# Changing a nanobody's interface with an SRPBCC protein

The starting design is a 125-residue nanobody with no reliably predicted position on its target, an SRPBCC family protein from Actinomycetes.

Target: MVYKLSDSVTIDGDVSSVWKTMTDVAAWATWDPHFTSCGFDGAFEVGGGGWTVNRITPGRPSHFKIVKIEEERSFTTRSPMPFGHMLIINEYRPAGDGKVTVSRTSEIYGGFAPIFPLFAKRYRTDVQFTFAALEKEAQRRAALPEVTR

Starting nanobody: QVQLQESGGGLVQPGGSLRLSCAASGFTVSNSIMGWFRQAPGKEREFVAASFSSGGITNYADSVKGRFTISTDNAKNTVYLQMNSLNSGDTAVYYCAALLIRRGSVLPLGNNEYWGQGTQVTVSS

This is the structural model for those sequences.
């Protein structure tokens, strides 16, 4: 069983700044208000593992692994989901004029896949909120001196 | 401290009815996604019904639509599955499940799921 949904937006920024912002997992909690803390073990590579602590479930880390990387274009995570697992496919494509299209495709596998539609609207709202926060942080990083990146 | 306790299973004739109960403790059912799953011998666990009471939303497996009804009694912190027009294909262990969702966020985290121990439903001719 699988349920799939996809969300995207075109934001001001470039792929390099967005990519560096998204692949710096340990910093996610400094700009994405969904998290109180985040971390990543070792290098950002396929098979690498990270964890997040969501603001709404304090003290309960969720773990994920990187299962696919296309440098400065896409990465995919696999994480636990109630009664199964979830793949999140993040994609970043140049859109011209200093803009980038940011996309997230979520694939929910297992016994809660038929249940996920009950809150899909709220989930999509939260995804768009993360996209807006990503835009701001990527712009902030792009304004820093090149040598500090 | 989160617990789910199913009851109401048993032996029933084809065409009969049963009502399953799932008493919850350690969380509030009205703010959670509550579900029923079933597992017949030699088969994988399958979805039966779910509700999100705060959202006024229910969903059913196609095989049970029109025959089964999920409901809640918030005062008793209990979820029910009314099963009507039972047939031999409904014979299974029925499990109550909960997904805890807190304060305005909808992100399902893999460590927020809970299961009851199950109750046997047997439909025999």
């Amino acid at each position: 069983m699988v349920y799939k949904l996809s969300d995207s937006v075109t934001i001001d920024g470039d792929v390099s700044s967005v990519w560096k912002t998204m692949t710096d997992v340990a910093a996610w909690a400094t700009w994405d208000p969904h998290f109180t803390s985040c971390g990543f073990d070792g290098a950002f590579e396929v098979g690498g593992g990270g964890w997040t602590v969501n603001r709404i479930t304090p003290g309960r880390p969720s773990h994920f692994k990187i299962v696919k990387i296309e440098e400065e274009r896409s990465f995919t995570t696999r994480s636990p989901m109630p009664f199964g697992h979830m793949l999140i496919i993040n994609e970043y494509r140049p859109a011209g004029d200093g803009k980038v299209t940011v996309s997230r495709t979520s694939e929910i596998y297992g016994g809660f896949a038929p249940i996920f539609p009950l809150f899909a609207k709220r989930y999509r709202t939260d995804v768009q909120f993360t996209f807006a926060a990503l835009e701001k942080e990527a712009q902030r990083r792009a304004a820093l001196p090149e040598v500090t990146r | 401290q989160v617990q789910l306790q199913e009851s109401g299973g048993g032996l029933v004739q084809p065409g009969g009815s049963l009502r399953l109960s799932c008493a919850a403790s350690g969380f509030t059912v009205s703010n959670s996604i509550m579900g029923w799953f079933r597992q017949a011998p030699g088969k994988e666990r399958e979805f039966v019904a779910a509700s999100f009471s705060s959202g006024g939303i229910t969903n059913y497996a196609d095989s049970v639509k029109g025959r089964f009804t999920i409901s809640t009694d918030n005062a008793k912190n209990t979820v029910y599955l009314q099963m009507n027009s039972l047939n031999s294909g409904d014979t299974a262990v029925y499990y109550c499940a909960a997904l805890l969702i807190r304060r305005g966020s909808v992100l399902p985290l893999g460590n927020n799921e809970y299961w009851g121990q199950g109750t046997q439903v047997t439909v025999s001719s």

However plausible, the structures and binding effects described here are computed, not measured. Residues are numbered sequentially along each chain, not by an antibody scheme. Each trial is made from, and compared with, the template: the best design so far.

## Trial 1: I101->L

I101, in the binder's CDR3, has no dependable contacts. With I101->L, predicted association seems to hold, and the template stays. L101 rests on target F119, to no evident benefit.

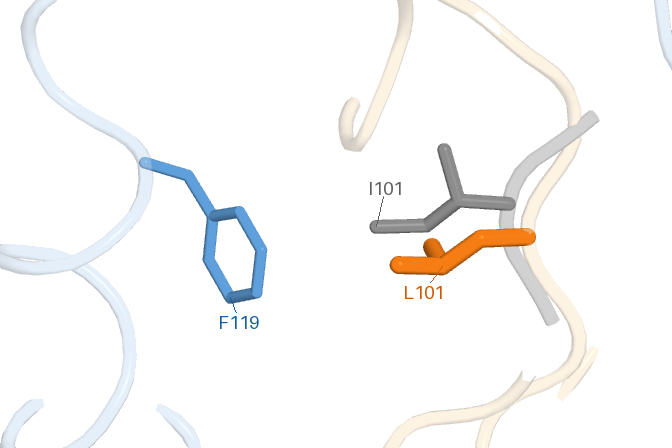
I101->L beside target F119, with the old side chain gray, the new one orange and the target blue. Throughout, dashed lines are the polar contacts of just the one model drawn; the text counts only contacts that most of the models share.

## Trial 2: V106->L

V106, also in CDR3, has no established partner. The predicted call is no difference, so valine stays. The longer leucine reaches target F119, but that contact alone appears insufficient.

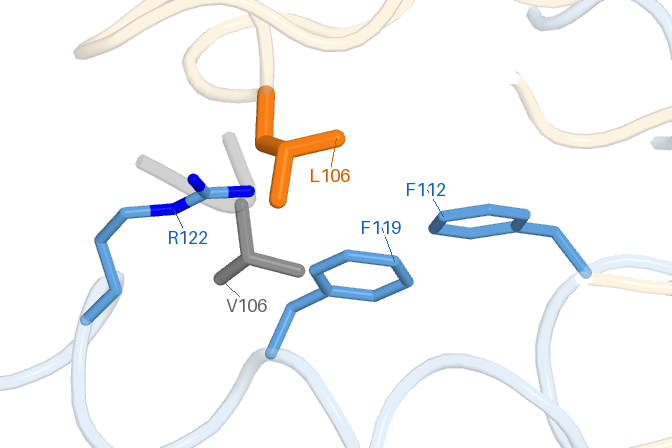
V106->L with target F112, F119 and R122.

## Trial 3: I57->M/S105->G/L107->Y

The contacts of I57 in CDR2 and S105 and L107 in CDR3 are uncertain. This mutant is classed as neutral for predicted affinity and is not kept. M57 meets target L118, G105 grazes target I56, and Y107 lies against target H34, Y123 and D126. These contacts do not explain the lack of gain.

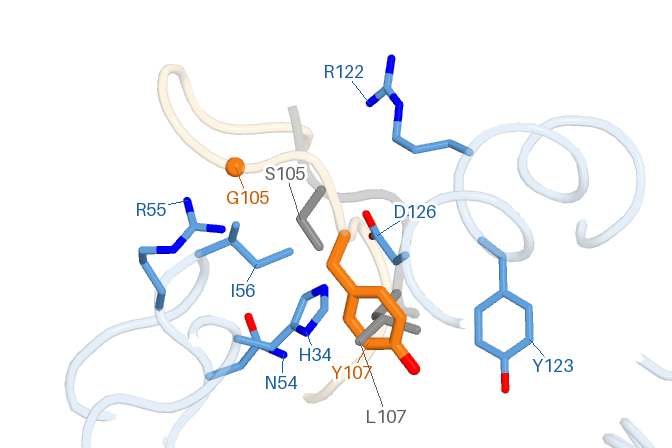
S105->G/L107->Y with target H34, I56, Y123 and D126.

## Trial 4: L99->Y/L107->F

Two CDR3 leucines without known partners become aromatic. The pair is predicted to leave the interaction about as it was, and is dropped. Even with larger rings, the binder finds no settled position.

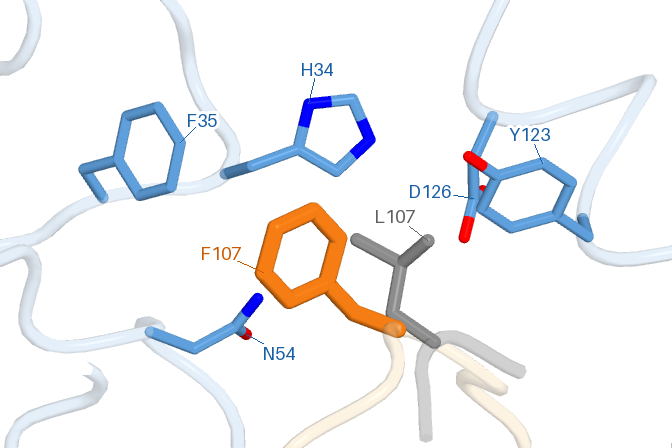
L107->F with target H34, F35 and Y123.

## Trial 5: I33->V/I101->L

I33 in CDR1 shortens while I101 again becomes leucine; neither had reliable contacts. Predicted binding is improved, and this variant becomes the template.

V33 sits against I115 and F119 on a target helix, and L101 also meets that F119. Since I101->L alone made no difference, V33 probably matters, by itself or with L101. Its smaller side chain may fit the hydrophobic helix more closely.

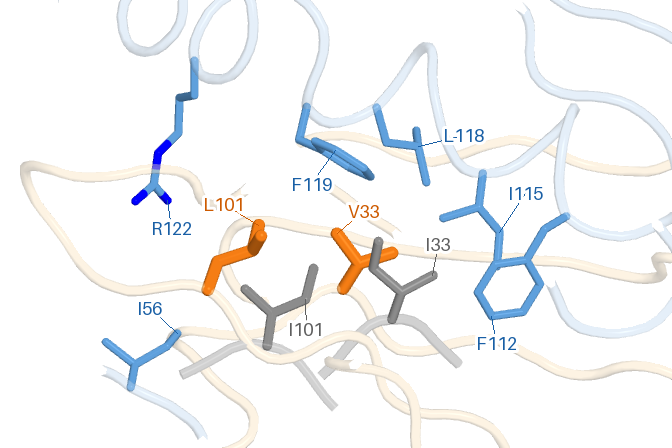
I33->V/I101->L with target I115, L118 and F119.

## Trial 6: N59->Y/L109->W/Y114->I

In CDR2, N59 hydrogen-bonds to the target's P114 backbone and touches its L118. In CDR3, L109 contacts target F116 and F119, while Y114 lies against and hydrogen-bonds to target R60.

With these changes, modelled association seems to deteriorate, so the template stays. The binder can no longer be placed reliably. Lost hydrogen bonds or crowding by tryptophan could be responsible.

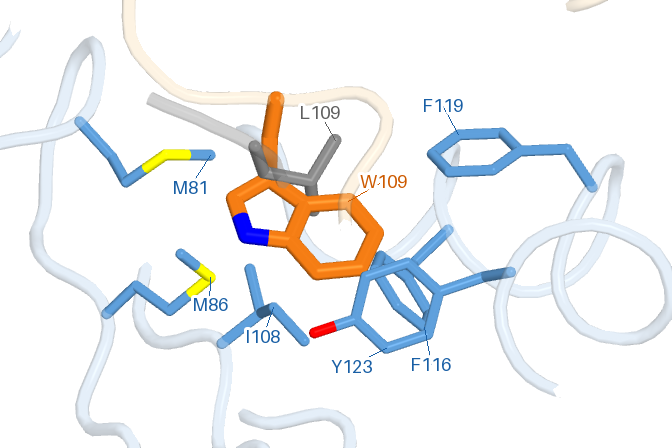
L109->W with target M81, F116 and F119.

## Trial 7: N111->D

N111 in CDR3 hydrogen-bonds to the target's P61 backbone and touches its S62. The predicted call is worse, and asparagine stays. The binder's placement becomes uncertain, perhaps because aspartate's side chain cannot donate a hydrogen bond to a backbone carbonyl.

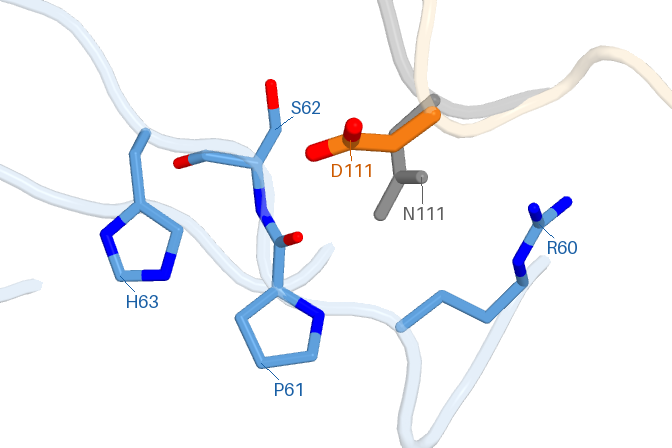
N111->D with target R60, P61 and S62.

## Trial 8: L101->I/G110->A

In CDR3, L101 contacts target F119, and G110 brushes target S62, P80 and M81. The mutant is classed as reducing predicted affinity and is discarded. No dependable pose emerges. Isoleucine may fit less well, or alanine may restrict the loop.

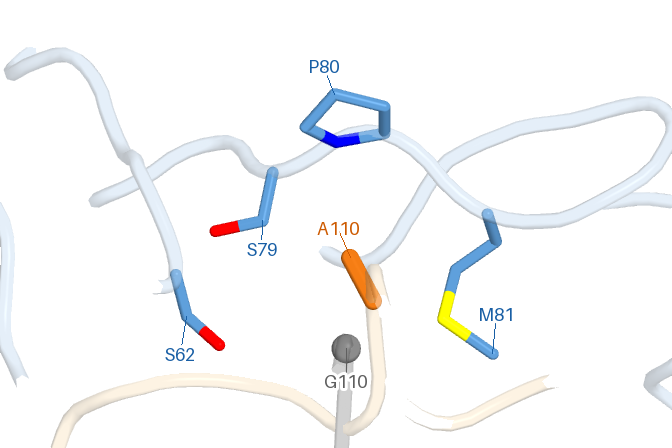
G110->A with target S62, P80 and M81.

## Trial 9: A97->L

A97, at the base of CDR3, makes no consistent target contact. The thing to know about this change is that it greatly strengthens the predicted interaction. It joins the template.

L97 reaches target F112 and I115, probably filling hydrophobic space that alanine left empty. Elsewhere, V33 gains contact with target L118, and the N111 backbone hydrogen-bonds to target R60.

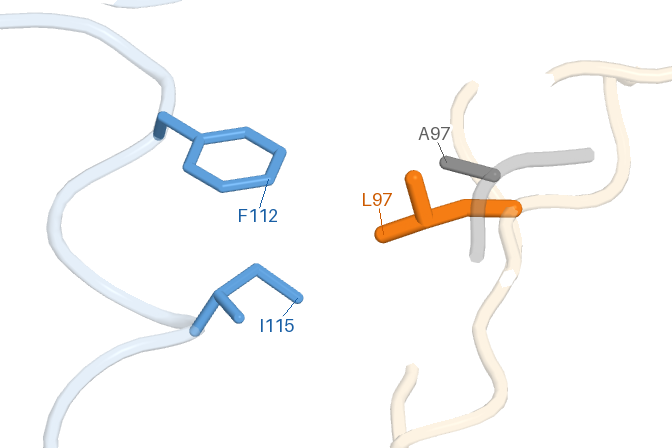
A97->L with target F112 and I115.

## Trial 10: P108->G

P108 in CDR3 has no persistent partner on the target. Predicted binding is essentially unchanged, and proline stays. Glycine finds no partner either, suggesting that this template does not depend on proline's rigidity.

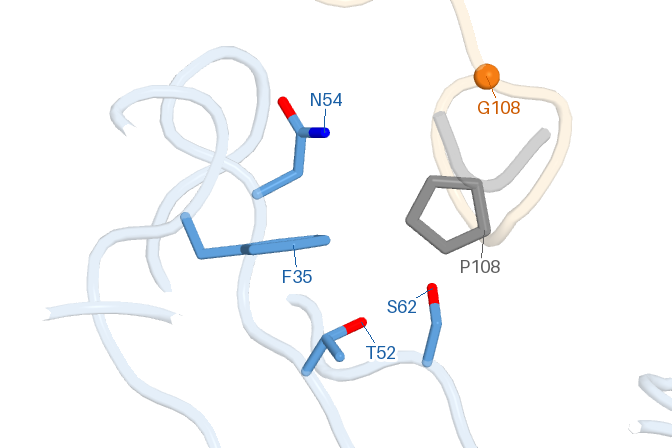
P108->G with target F35, N54 and S62.

## Trial 11: S105->T

S105 in CDR3 rests against target I56. With threonine, computed association seems to hold, leaving the template as it is. T105 keeps the same contact, and its extra methyl apparently adds little.

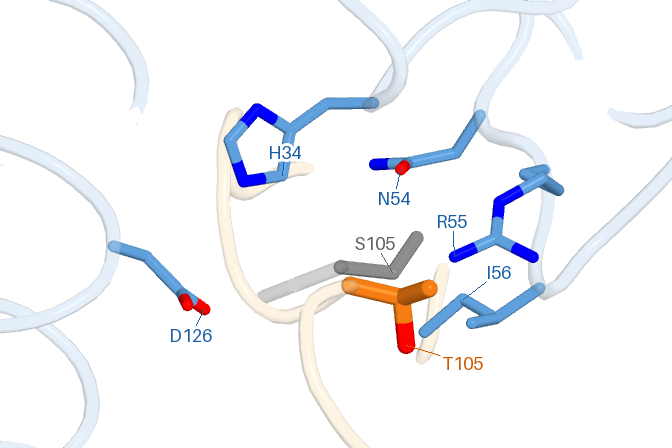
S105->T with target N54, R55 and I56.

## Trial 12: S105->Q/N111->D

S105 touches target I56. N111 lies against target R60, bonds to it through its own backbone, and hydrogen-bonds to the target's P61 backbone. The predicted call is far worse, and neither change is kept.

Q105 still touches target I56, and D111 forms a salt bridge with target R60. However, the binder shifts, separating V33 and A50 from target L118, and L97 from target I115. Trial 7 makes aspartate a suspect, though glutamine may contribute.

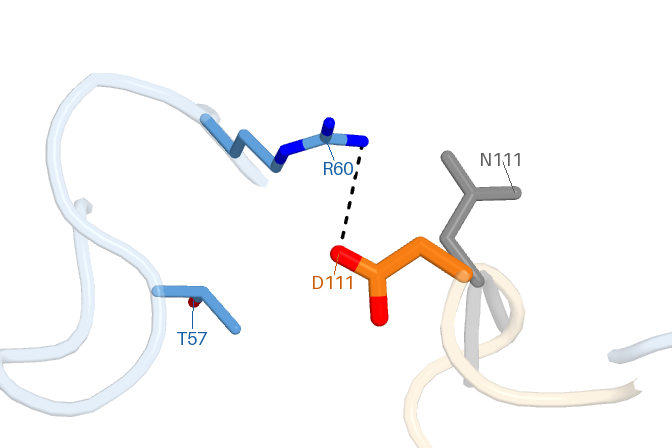
N111->D with target T57 and R60.

## Trial 13: L97->A/N111->D/E113->M

In CDR3, L97 contacts target F112 and I115, and N111 engages target R60 and P61. E113 touches target P82 and makes a backbone hydrogen bond to target R60. This mutant is classed as sharply reducing predicted affinity, so the template stands.

In a shifted pose, A97 only grazes target F83, D111 forms a salt bridge with target R60, and M113 meets target P82 and F83. Framework F37 loses target F112. Earlier single changes suggest that both A97 and D111 hurt; methionine's share is unknown.

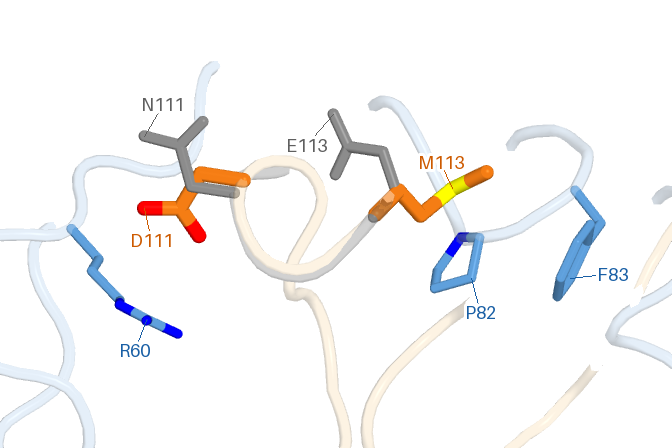
N111->D/E113->M with target R60, P82 and F83.

## Trial 14: F52->L/L109->N/G110->D

F52 in CDR2 contacts target L118 and R122. In CDR3, L109 lies against target M81, F116 and F119, and G110 brushes that M81. Predicted binding is improved, and all three changes enter the template.

The pose shifts, with L52 keeping target L118. N109 makes a backbone hydrogen bond to target S62. D110 touches target N54, hydrogen-bonds to target S62 and makes a backbone bond to target T57. Binder L101, R102 and G104 gain target R122, T57 and N54 respectively, while some contacts go, including L99 with target F112. Polar pairing along this edge of the site may outweigh the lost packing, but no single change can be credited.

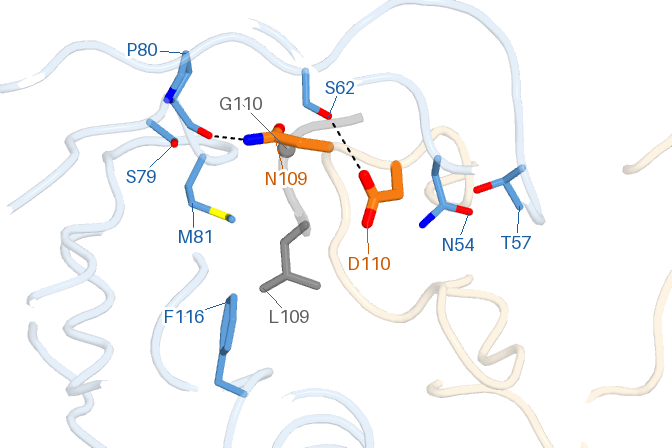
L109->N/G110->D with target N54, T57, S62 and M81.

## Trial 15: L52->F/N109->F

L52 touches target L118, and N109 has its backbone bond to target S62. Two phenylalanines here are predicted to weaken the interaction greatly, and are not kept.

F52 regains target R122, and F109 nestles among hydrophobic target residues including M81, F112, F116 and F119. Yet the binder moves: G104 trades target N54 for H34, and S105 loses target I56 and T57. Burying the ring may pull CDR3 from its other partners, although F52 could share the blame.

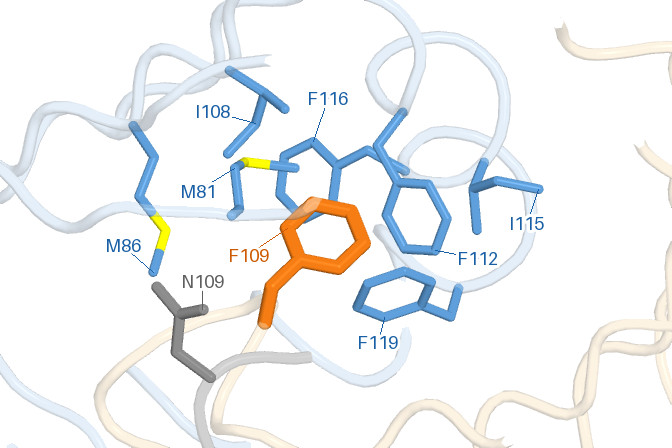
N109->F with target M81, F112, F116 and F119.

## Trial 16: L97->V/R102->S/D110->L

In CDR3, L97 contacts target F112 and I115, R102 rests on target I56 and T57, and D110 engages target N54, T57 and S62. Predicted binding is severely impaired, so the template stays.

As the pose shifts, V97 retains only target F112, S102 only target I56, and L110 just skims target S62. Framework F37 and F47 both lose target I115. Shorter reach and lost hydrogen bonds are plausible causes that this trial cannot separate.

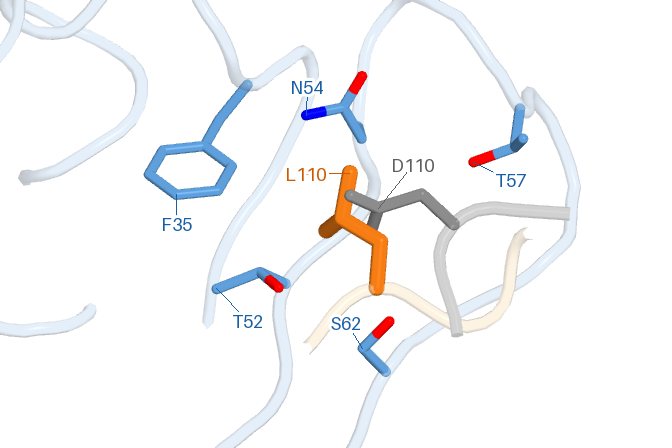
D110->L with target N54, T57 and S62.

## The resulting design

The best design, from trial 14, carries I33->V/F52->L/A97->L/I101->L/L109->N/G110->D. It is predicted to bind far better than the start, with a confidently modelled interface.

Final nanobody: QVQLQESGGGLVQPGGSLRLSCAASGFTVSNSVMGWFRQAPGKEREFVAASLSSGGITNYADSVKGRFTISTDNAKNTVYLQMNSLNSGDTAVYYCLALLLRRGSVLPNDNNEYWGQGTQVTVSS

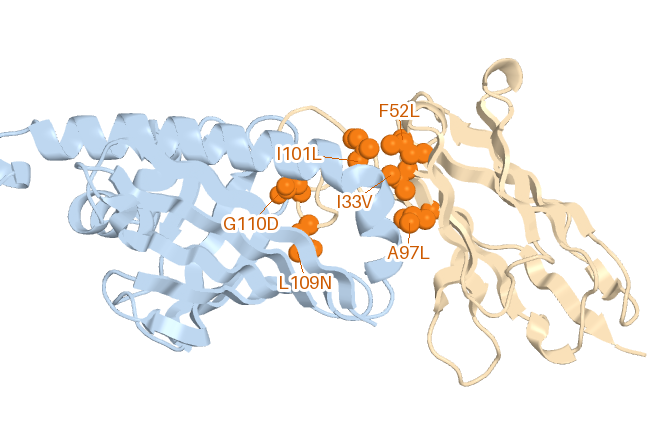
The whole complex, with the target pale blue, the binder pale orange and the changed side chains as orange spheres.

## What this target wants from a binder

The predictions favor hydrophobic cover for target F112 and the adjoining helix at I115, L118 and F119. Binder V33, L52, L97, L99, L101, V106 and L107 supply aliphatic side chains, backed by framework aromatics F37 and F47. Leucine at 97 has the clearest individual support.

Beside that patch, they favor hydrogen bonds to target N54, T57, R60 and S62, made by binder G104, S105, N109, D110 and N111. Compact, mostly polar residues appear to suit these positions, though several bonds use the backbone.

They disfavor aspartate at binder position 111 and alanine at 97. Combinations that put valine at 97, large aromatics at 109 or aliphatic side chains at 110 also fare poorly. A new salt bridge or a well-buried ring need not improve predicted binding when contacts elsewhere are lost.